# Shaping a minibinder against RNA 2',3'-cyclic phosphodiesterase

The target is RNA 2',3'-cyclic phosphodiesterase from a Spirochaetota bacterium.

Target sequence: MRTFLAVTPPIELARELFKSRVPLRNAWSGVRWVKPENFHITLIFLGEQDEALVKKIRKAVFMALVGIKDFEITLNGAGSFGQVSRPKVFIERVEKGREELEILRSAICYRLESPADCEQGRYRPHLTLGRSRRRGLKGPAGGGLLPPEVKTENLRTFPAGEVILYQSILQPEGVQYIGLESWRLH

Starting binder sequence: QPVTIDEYYDLLEYIHYAEQYAINLEDDDDDGDGGDEAAELWDALDDAYDAADDYEDALIALLEAEEQQ

All structures and binding changes here are computational predictions, not measurements.

## Binder position 9 and the target's L170 strand

Round 1 makes Y9W in the binder's first helix. Y9 rests against target R2 and hydrogen-bonds to the backbone of target S168 and L170. The mutation is predicted to improve binding, and this design becomes the baseline, the best so far and the one on which further mutations are made.

W9 gives up the hydrogen bonds and spreads its larger ring over target R2, S168, I169, L170 and V175. Elsewhere, binder E26 loses a hydrogen bond to the backbone of target G82. The patch around position 9 seems to reward nonpolar contact more than the bonds a tyrosine hydroxyl offers.

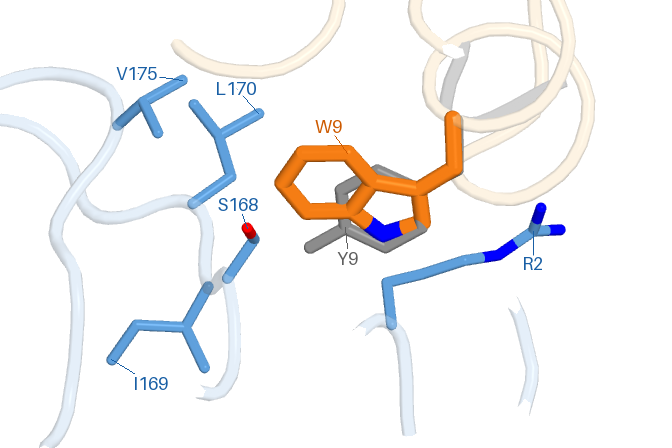
Y9W beside target R2, S168, I169, L170 and V175, with the old side chain in gray, the new one in orange and target residues in blue. Dashes in these pictures mark polar contacts in a single prediction; a bond that most other predictions lack is treated as absent in the text.

## Contacts around target R131 and L170

Round 2 tries D28E/Y49R. Binder D28, at the end of the first helix, forms a salt bridge with target R122, while Y49, in the second helix, lies against target K88 and R131. The pair ranks worse and is dropped.

E28 finds no lasting partner, and binder D43 loses its bonds to target R134. R49 still touches target R131, but this brings like charges together. Arginine is plausibly a poor substitute for an aromatic ring among basic residues, although either mutation could contribute to the loss.

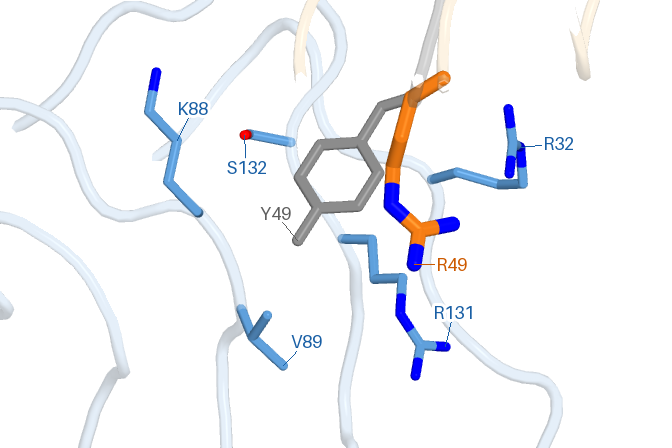
Y49R with target R32, K88, V89, R131 and S132.

Round 3 combines W9F/Y49R. In the baseline, W9 covers target R2, S168 to L170 and V175, and Y49 meets target K88 and R131. The modelled interaction gets weaker, so the baseline stands.

F9 keeps all of tryptophan's partners except V175, and R49 touches only target K88. Suspicion falls on Y49R because it is shared with the previous round, but neither round tests it alone.

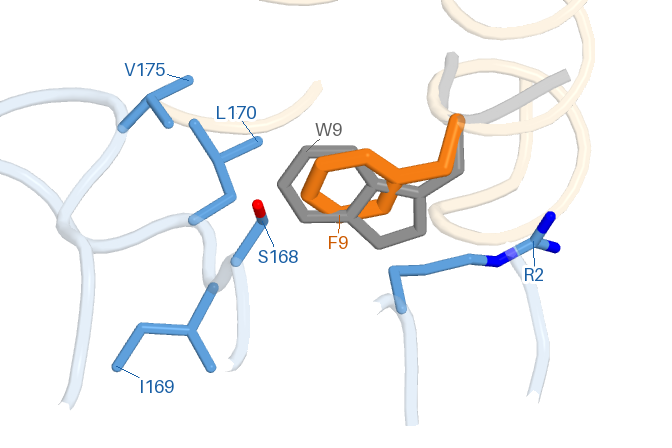
W9F with target R2, S168, I169, L170 and V175.

Round 4 moves along the second helix with E56M/L59S. Both original residues lean on target L170. The change is predicted to impair binding severely and is discarded.

The variant cannot be placed on the target with confidence, so there are no new contacts to interpret. Serine is too small and polar to replace leucine's hydrophobic surface, and methionine removes an acid facing a basic target. Either could matter.

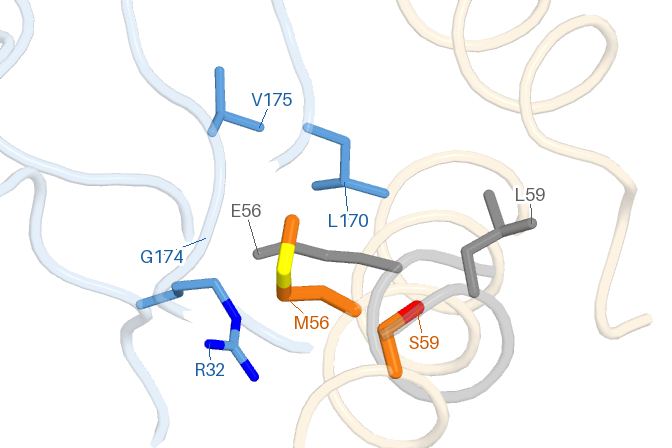
E56M/L59S with target R32, L170, G174 and V175.

## The two ends of the first helix

Round 5 introduces W9F/D27L. W9 sits on the target patch of R2, S168 to L170 and V175, while D27, at the helix's other end, forms a salt bridge with target R124. Together the mutations are predicted to boost binding, and both enter the baseline.

F9 again keeps the patch apart from V175, and L27 lies against target R124 in place of the charge pair. Binder D6 gains bonds to target R2, and binder N24 gains a hydrogen bond to target R124. Arginine has a hydrocarbon stem as well as a charged tip, and covering it with leucine may be worth more than a salt bridge that competes with water.

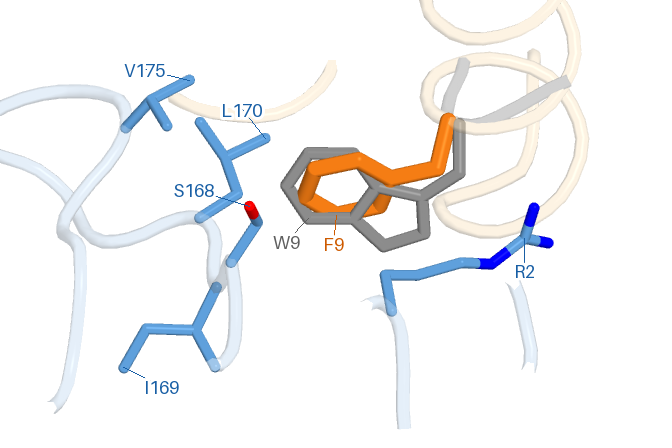
W9F next to target R2, S168, I169, L170 and V175.

Round 6 applies F9W alone, replacing a ring that touches target R2 and S168 to L170. It is predicted to be neutral, and F9 stays.

W9 reaches the same target residues as F9. Since the two rings are interchangeable here, the gain in round 5 most likely belongs to D27L. The result also refines round 1: tryptophan's advantage over tyrosine may come from shedding the hydroxyl and settling onto the strand, more than from size.

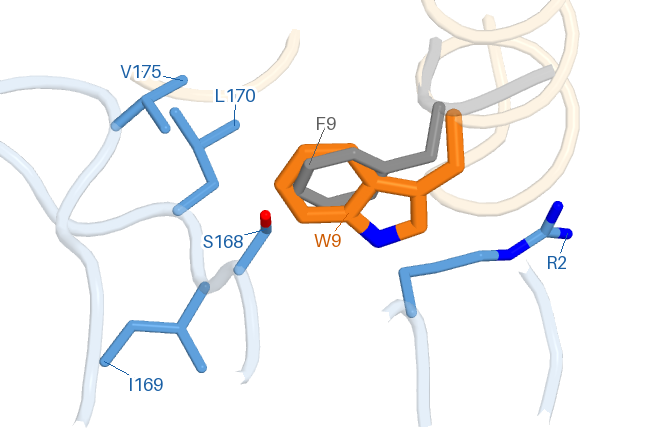
F9W with target R2, S168, I169, L170 and V175.

## The second helix and the target's R134 and P172 loops

Round 7 tests D46Q/E67R. Binder D46 touches target K88 and R134 and forms a salt bridge with K88, while E67, near the binder's C terminus, only grazes target P172. The modelled interaction gets stronger, and both mutations are carried forward.

Q46 contacts target K88, R133 and R134, and hydrogen-bonds to target S132 and the backbone of R133. Unlike a carboxylate, its amide can both donate and accept hydrogen bonds. R67 settles against target P172 and forms a salt bridge with target E173, which a glutamate would tend to repel. Both changes make chemical sense, and the credit cannot be divided between them.

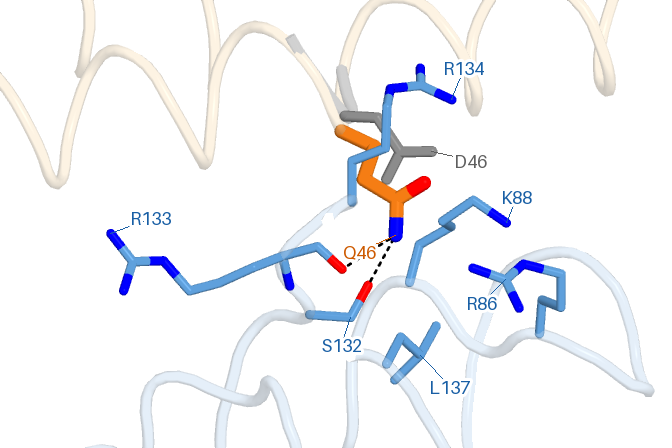
D46Q with target R86, K88, S132, R133, R134 and L137.

## The binder's connecting loop and position 17

Round 8 makes D30A in the loop between the binder's helices, where D30 has no persistent contact with the target. The design ranks about the same, and the baseline is kept. A30 is equally detached, which probably explains why removing the charge has so little effect.

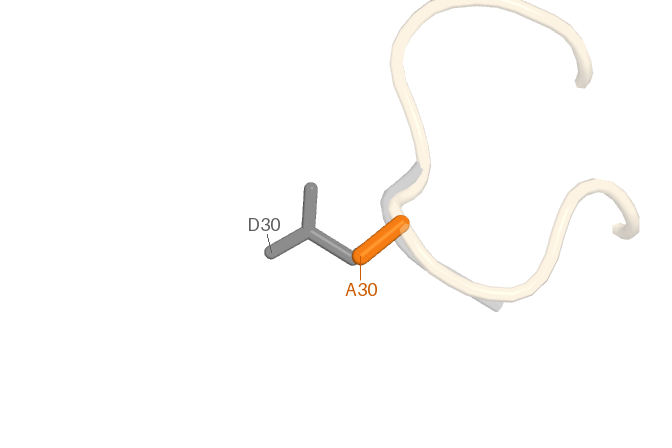
D30A, with no target residue near enough to be drawn.

Round 9 pairs Y17H/D31S. Y17, in the first helix, lies across target F45, A116, D117 and Q120, whereas loop residue D31 has no regular partner. Predicted binding is essentially unchanged, and neither mutation is adopted.

H17 lets go of target F45 and A116, keeps D117 and Q120, and adds a hydrogen bond to Q120. S31 stays free of the target. The new polar bond may make up for the smaller ring.

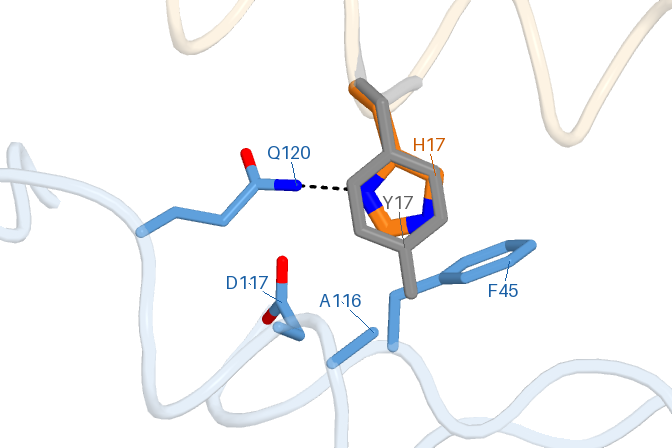
Y17H with target F45, A116, D117 and Q120.

Round 10 joins the loop mutations as D30A/D31S, replacing two aspartates that do not hold on to the target. The combination is predicted to be neutral, leaving the baseline in place.

Neither new residue engages the target, though binder E26 picks up a contact with target F81. Even against an arginine-rich surface, acids outside the interface appear to contribute little.

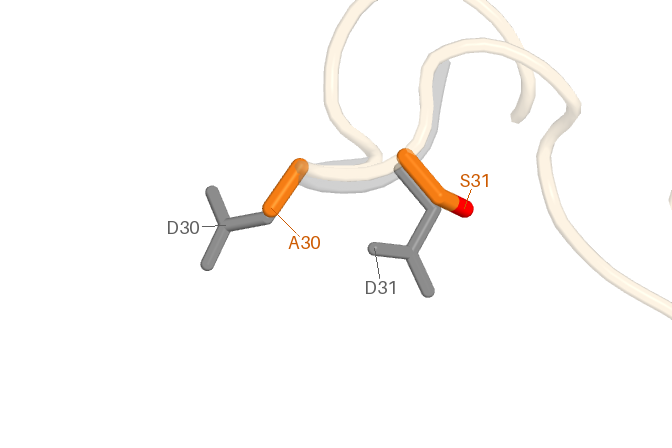
D30A/D31S, with no target residue within drawing distance.

Round 11 takes Y17H by itself, again replacing the ring that spans target F45, A116, D117 and Q120. The modelled interaction holds steady, and Y17 remains.

H17 once more touches target D117 and hydrogen-bonds to Q120. This supports the idea of an even trade between surface contact and a polar bond, and suggests that D31S masks nothing in round 9.

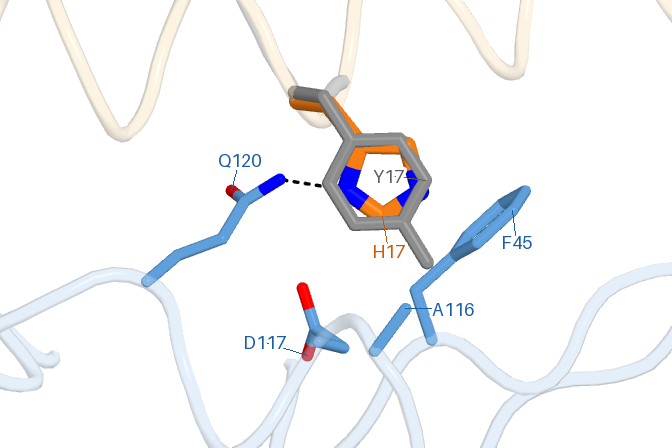
Y17H beside target F45, A116, D117 and Q120.

Round 12 lengthens two acids with D28E/D29E. In the current baseline D28 forms a salt bridge with target R124, and loop residue D29 has no stable contact. The variant ranks level with the baseline and is not kept.

E28 preserves the salt bridge, and E29 remains unengaged. The extra length is apparently easy to absorb here, which hints that D28E is not the main liability in round 2, although that baseline differs.

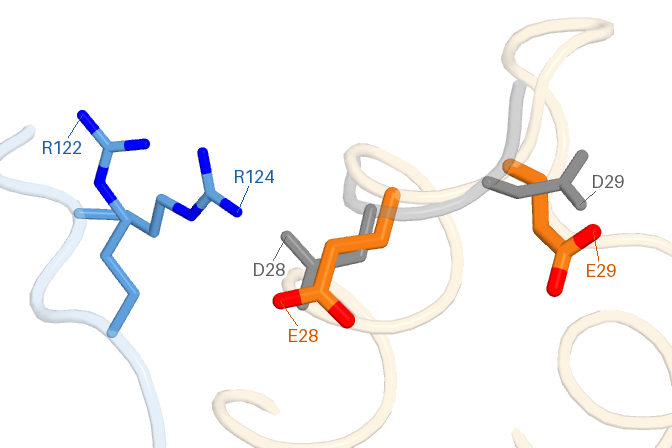
D28E/D29E with target R122 and R124.

## Aromatic residues facing target R2, K88 and R131

Round 13 tries F9W/D30A. F9 nestles against target R2 and S168 to L170, while D30 has no settled target contact. There is no appreciable change in predicted binding, so the baseline carries on.

W9 has the same partners as F9, and A30 has none. Binder I5 gains contact with target L170, while binder D6 loses its salt bridge to target R2. Two mutations that are neutral separately show no sign of cooperating.

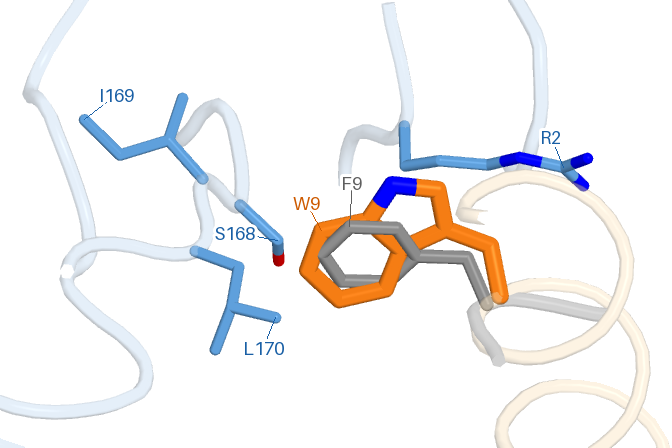
F9W with target R2, S168, I169 and L170.

Round 14 makes F9W/Y49R, changing the ring on target R2 and S168 to L170 along with the ring on target K88 and R131. This pair is predicted to diminish binding and is set aside.

W9 touches target R2, S168 and I169 but misses L170. R49 loses target K88 and holds its positive charge close to target R131. Because F9W is neutral in rounds 6 and 13, Y49R is the likely cause, probably through loss of the ring, with repulsion as a possible added cost.

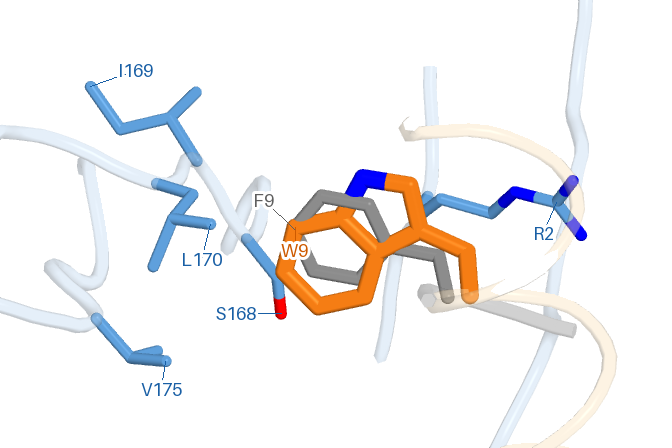
F9W among target R2, S168, I169, L170 and V175.

Round 15 introduces I23V/Y49L. Binder I23, in the first helix, contacts target F81 and R124, and Y49 lies along target K88 and R131. The design ranks worse, and the baseline is retained.

V23 reaches only target F81, and L49 only target R131. Binder Q46 also loses its bond to the backbone of target R133, though it gains one to that of S132. Each smaller side chain seems unable to span both former partners. Leucine adds no charge, so repulsion may not be the whole story at position 49, but I23V could share the blame.

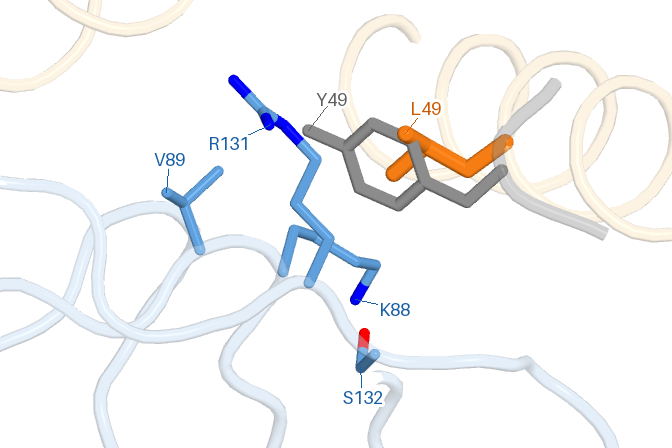
Y49L with target K88, V89, R131 and S132.

Round 16 combines F9W/D31S. F9 contacts target R2 and S168 to L170, and D31 makes no lasting contact. The effect is predicted to be neutral, and the baseline does not change.

W9 keeps the same partners, S31 stays unengaged, and binder I5 again meets target L170. The result fits a site that accepts either ring and a loop that tolerates substitution.

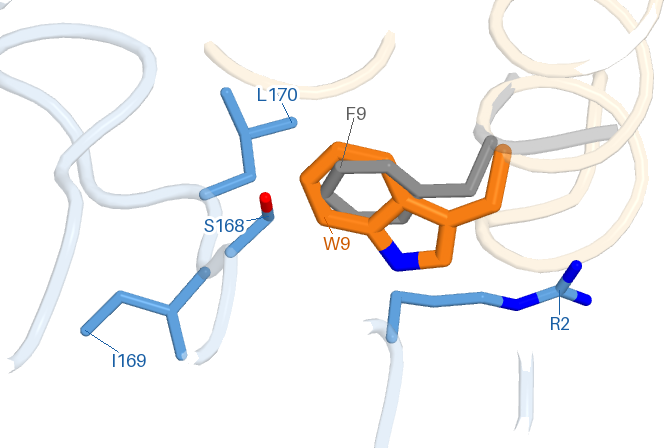
F9W beside target R2, S168, I169 and L170.

Round 17 tests E19K/W42H. E19, in the first helix, touches target V89 and forms a salt bridge with target R131. W42, in the second, covers target F81, G82, K88 and V89. The modelled interaction gets far weaker, and the variant is rejected.

No reliable bound arrangement emerges, so any explanation rests on the old contacts. Lysine would put a positive charge where an acid pairs with target R131, and histidine would cover much less of the hydrophobic surface of target F81 and V89. Their separate effects are unknown.

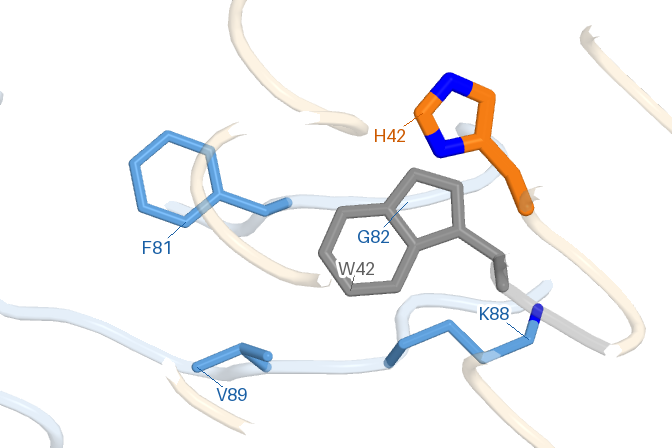
W42H, with the variant laid onto the earlier design's pose, beside target F81, G82, K88 and V89.

Round 18 makes Q46W/Y49Q. Q46 contacts target K88, R133 and R134 and hydrogen-bonds to S132 and the R133 backbone, while Y49 rests on target K88 and R131. The pair is predicted to be deleterious and is not carried forward.

W46 touches target R86, K88 and R134 and still bonds to S132, but loses R133. Q49 keeps both of tyrosine's partners and adds a hydrogen bond to target K88. Farther away, binder I23 and N24 lose their contacts with target R124. The local contacts do not clearly explain the result, though the lost backbone bond and the missing ring at position 49 are both candidates.

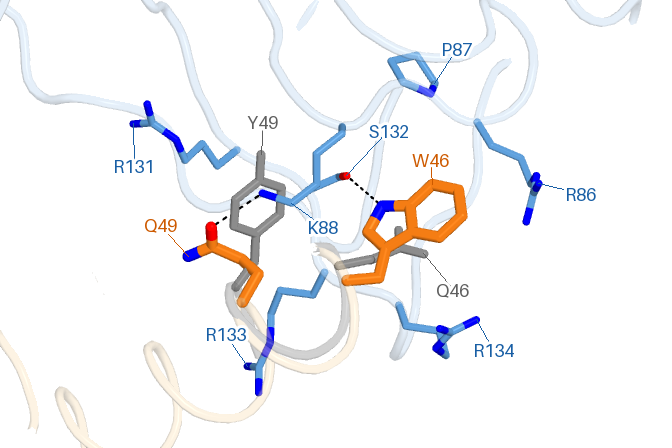
Q46W/Y49Q with target R86, P87, K88, R131, S132, R133 and R134.

## The interface as a whole

The best design is the baseline set in round 7. It carries Y9F/D27L/D46Q/E67R and ranks far better than the start, with a confidently predicted interface.

Final binder sequence: QPVTIDEYFDLLEYIHYAEQYAINLELDDDDGDGGDEAAELWDALQDAYDAADDYEDALIALLEAERQQ

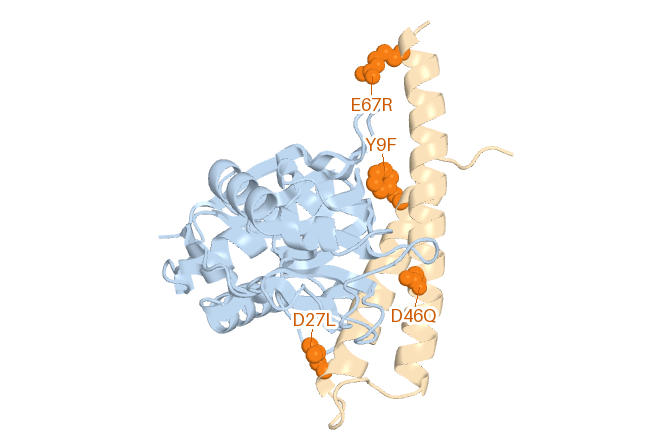
The whole final complex, with the target in pale blue, the binder in pale orange and the side chains that differ from the start as orange spheres.

The predictions favor a binder that combines well-placed acids with nonpolar side chains on this largely basic surface. Binder D6, D10 and E13 pair with target R2, E19 with target R131, D43 and D47 with target R134, and D53 and E56 with target R32, though most of these acids are never varied. A salt bridge is not always the preferred contact. Leucine is favored over aspartate at binder position 27, against target F81 and R124. A hydrogen-bonding glutamine at 46 and an arginine at 67, facing target E173, are favored as a pair.

Among the binder's rings, the predictions favor phenylalanine or tryptophan at position 9 and tyrosine at 49, where every replacement tried belongs to a design that ranks worse. Position 17 accepts tyrosine or histidine, position 28 accepts either acid, and loop positions 29 to 31 tolerate the changes tried.

The predictions argue against adding positive charge near target R131 and against shrinking the side chains that cover target F81, V89 and L170. On the evidence of paired mutations, they favor keeping binder I23 and, above all, E19 with W42 and E56 with L59, the pairs whose replacement costs the most predicted binding.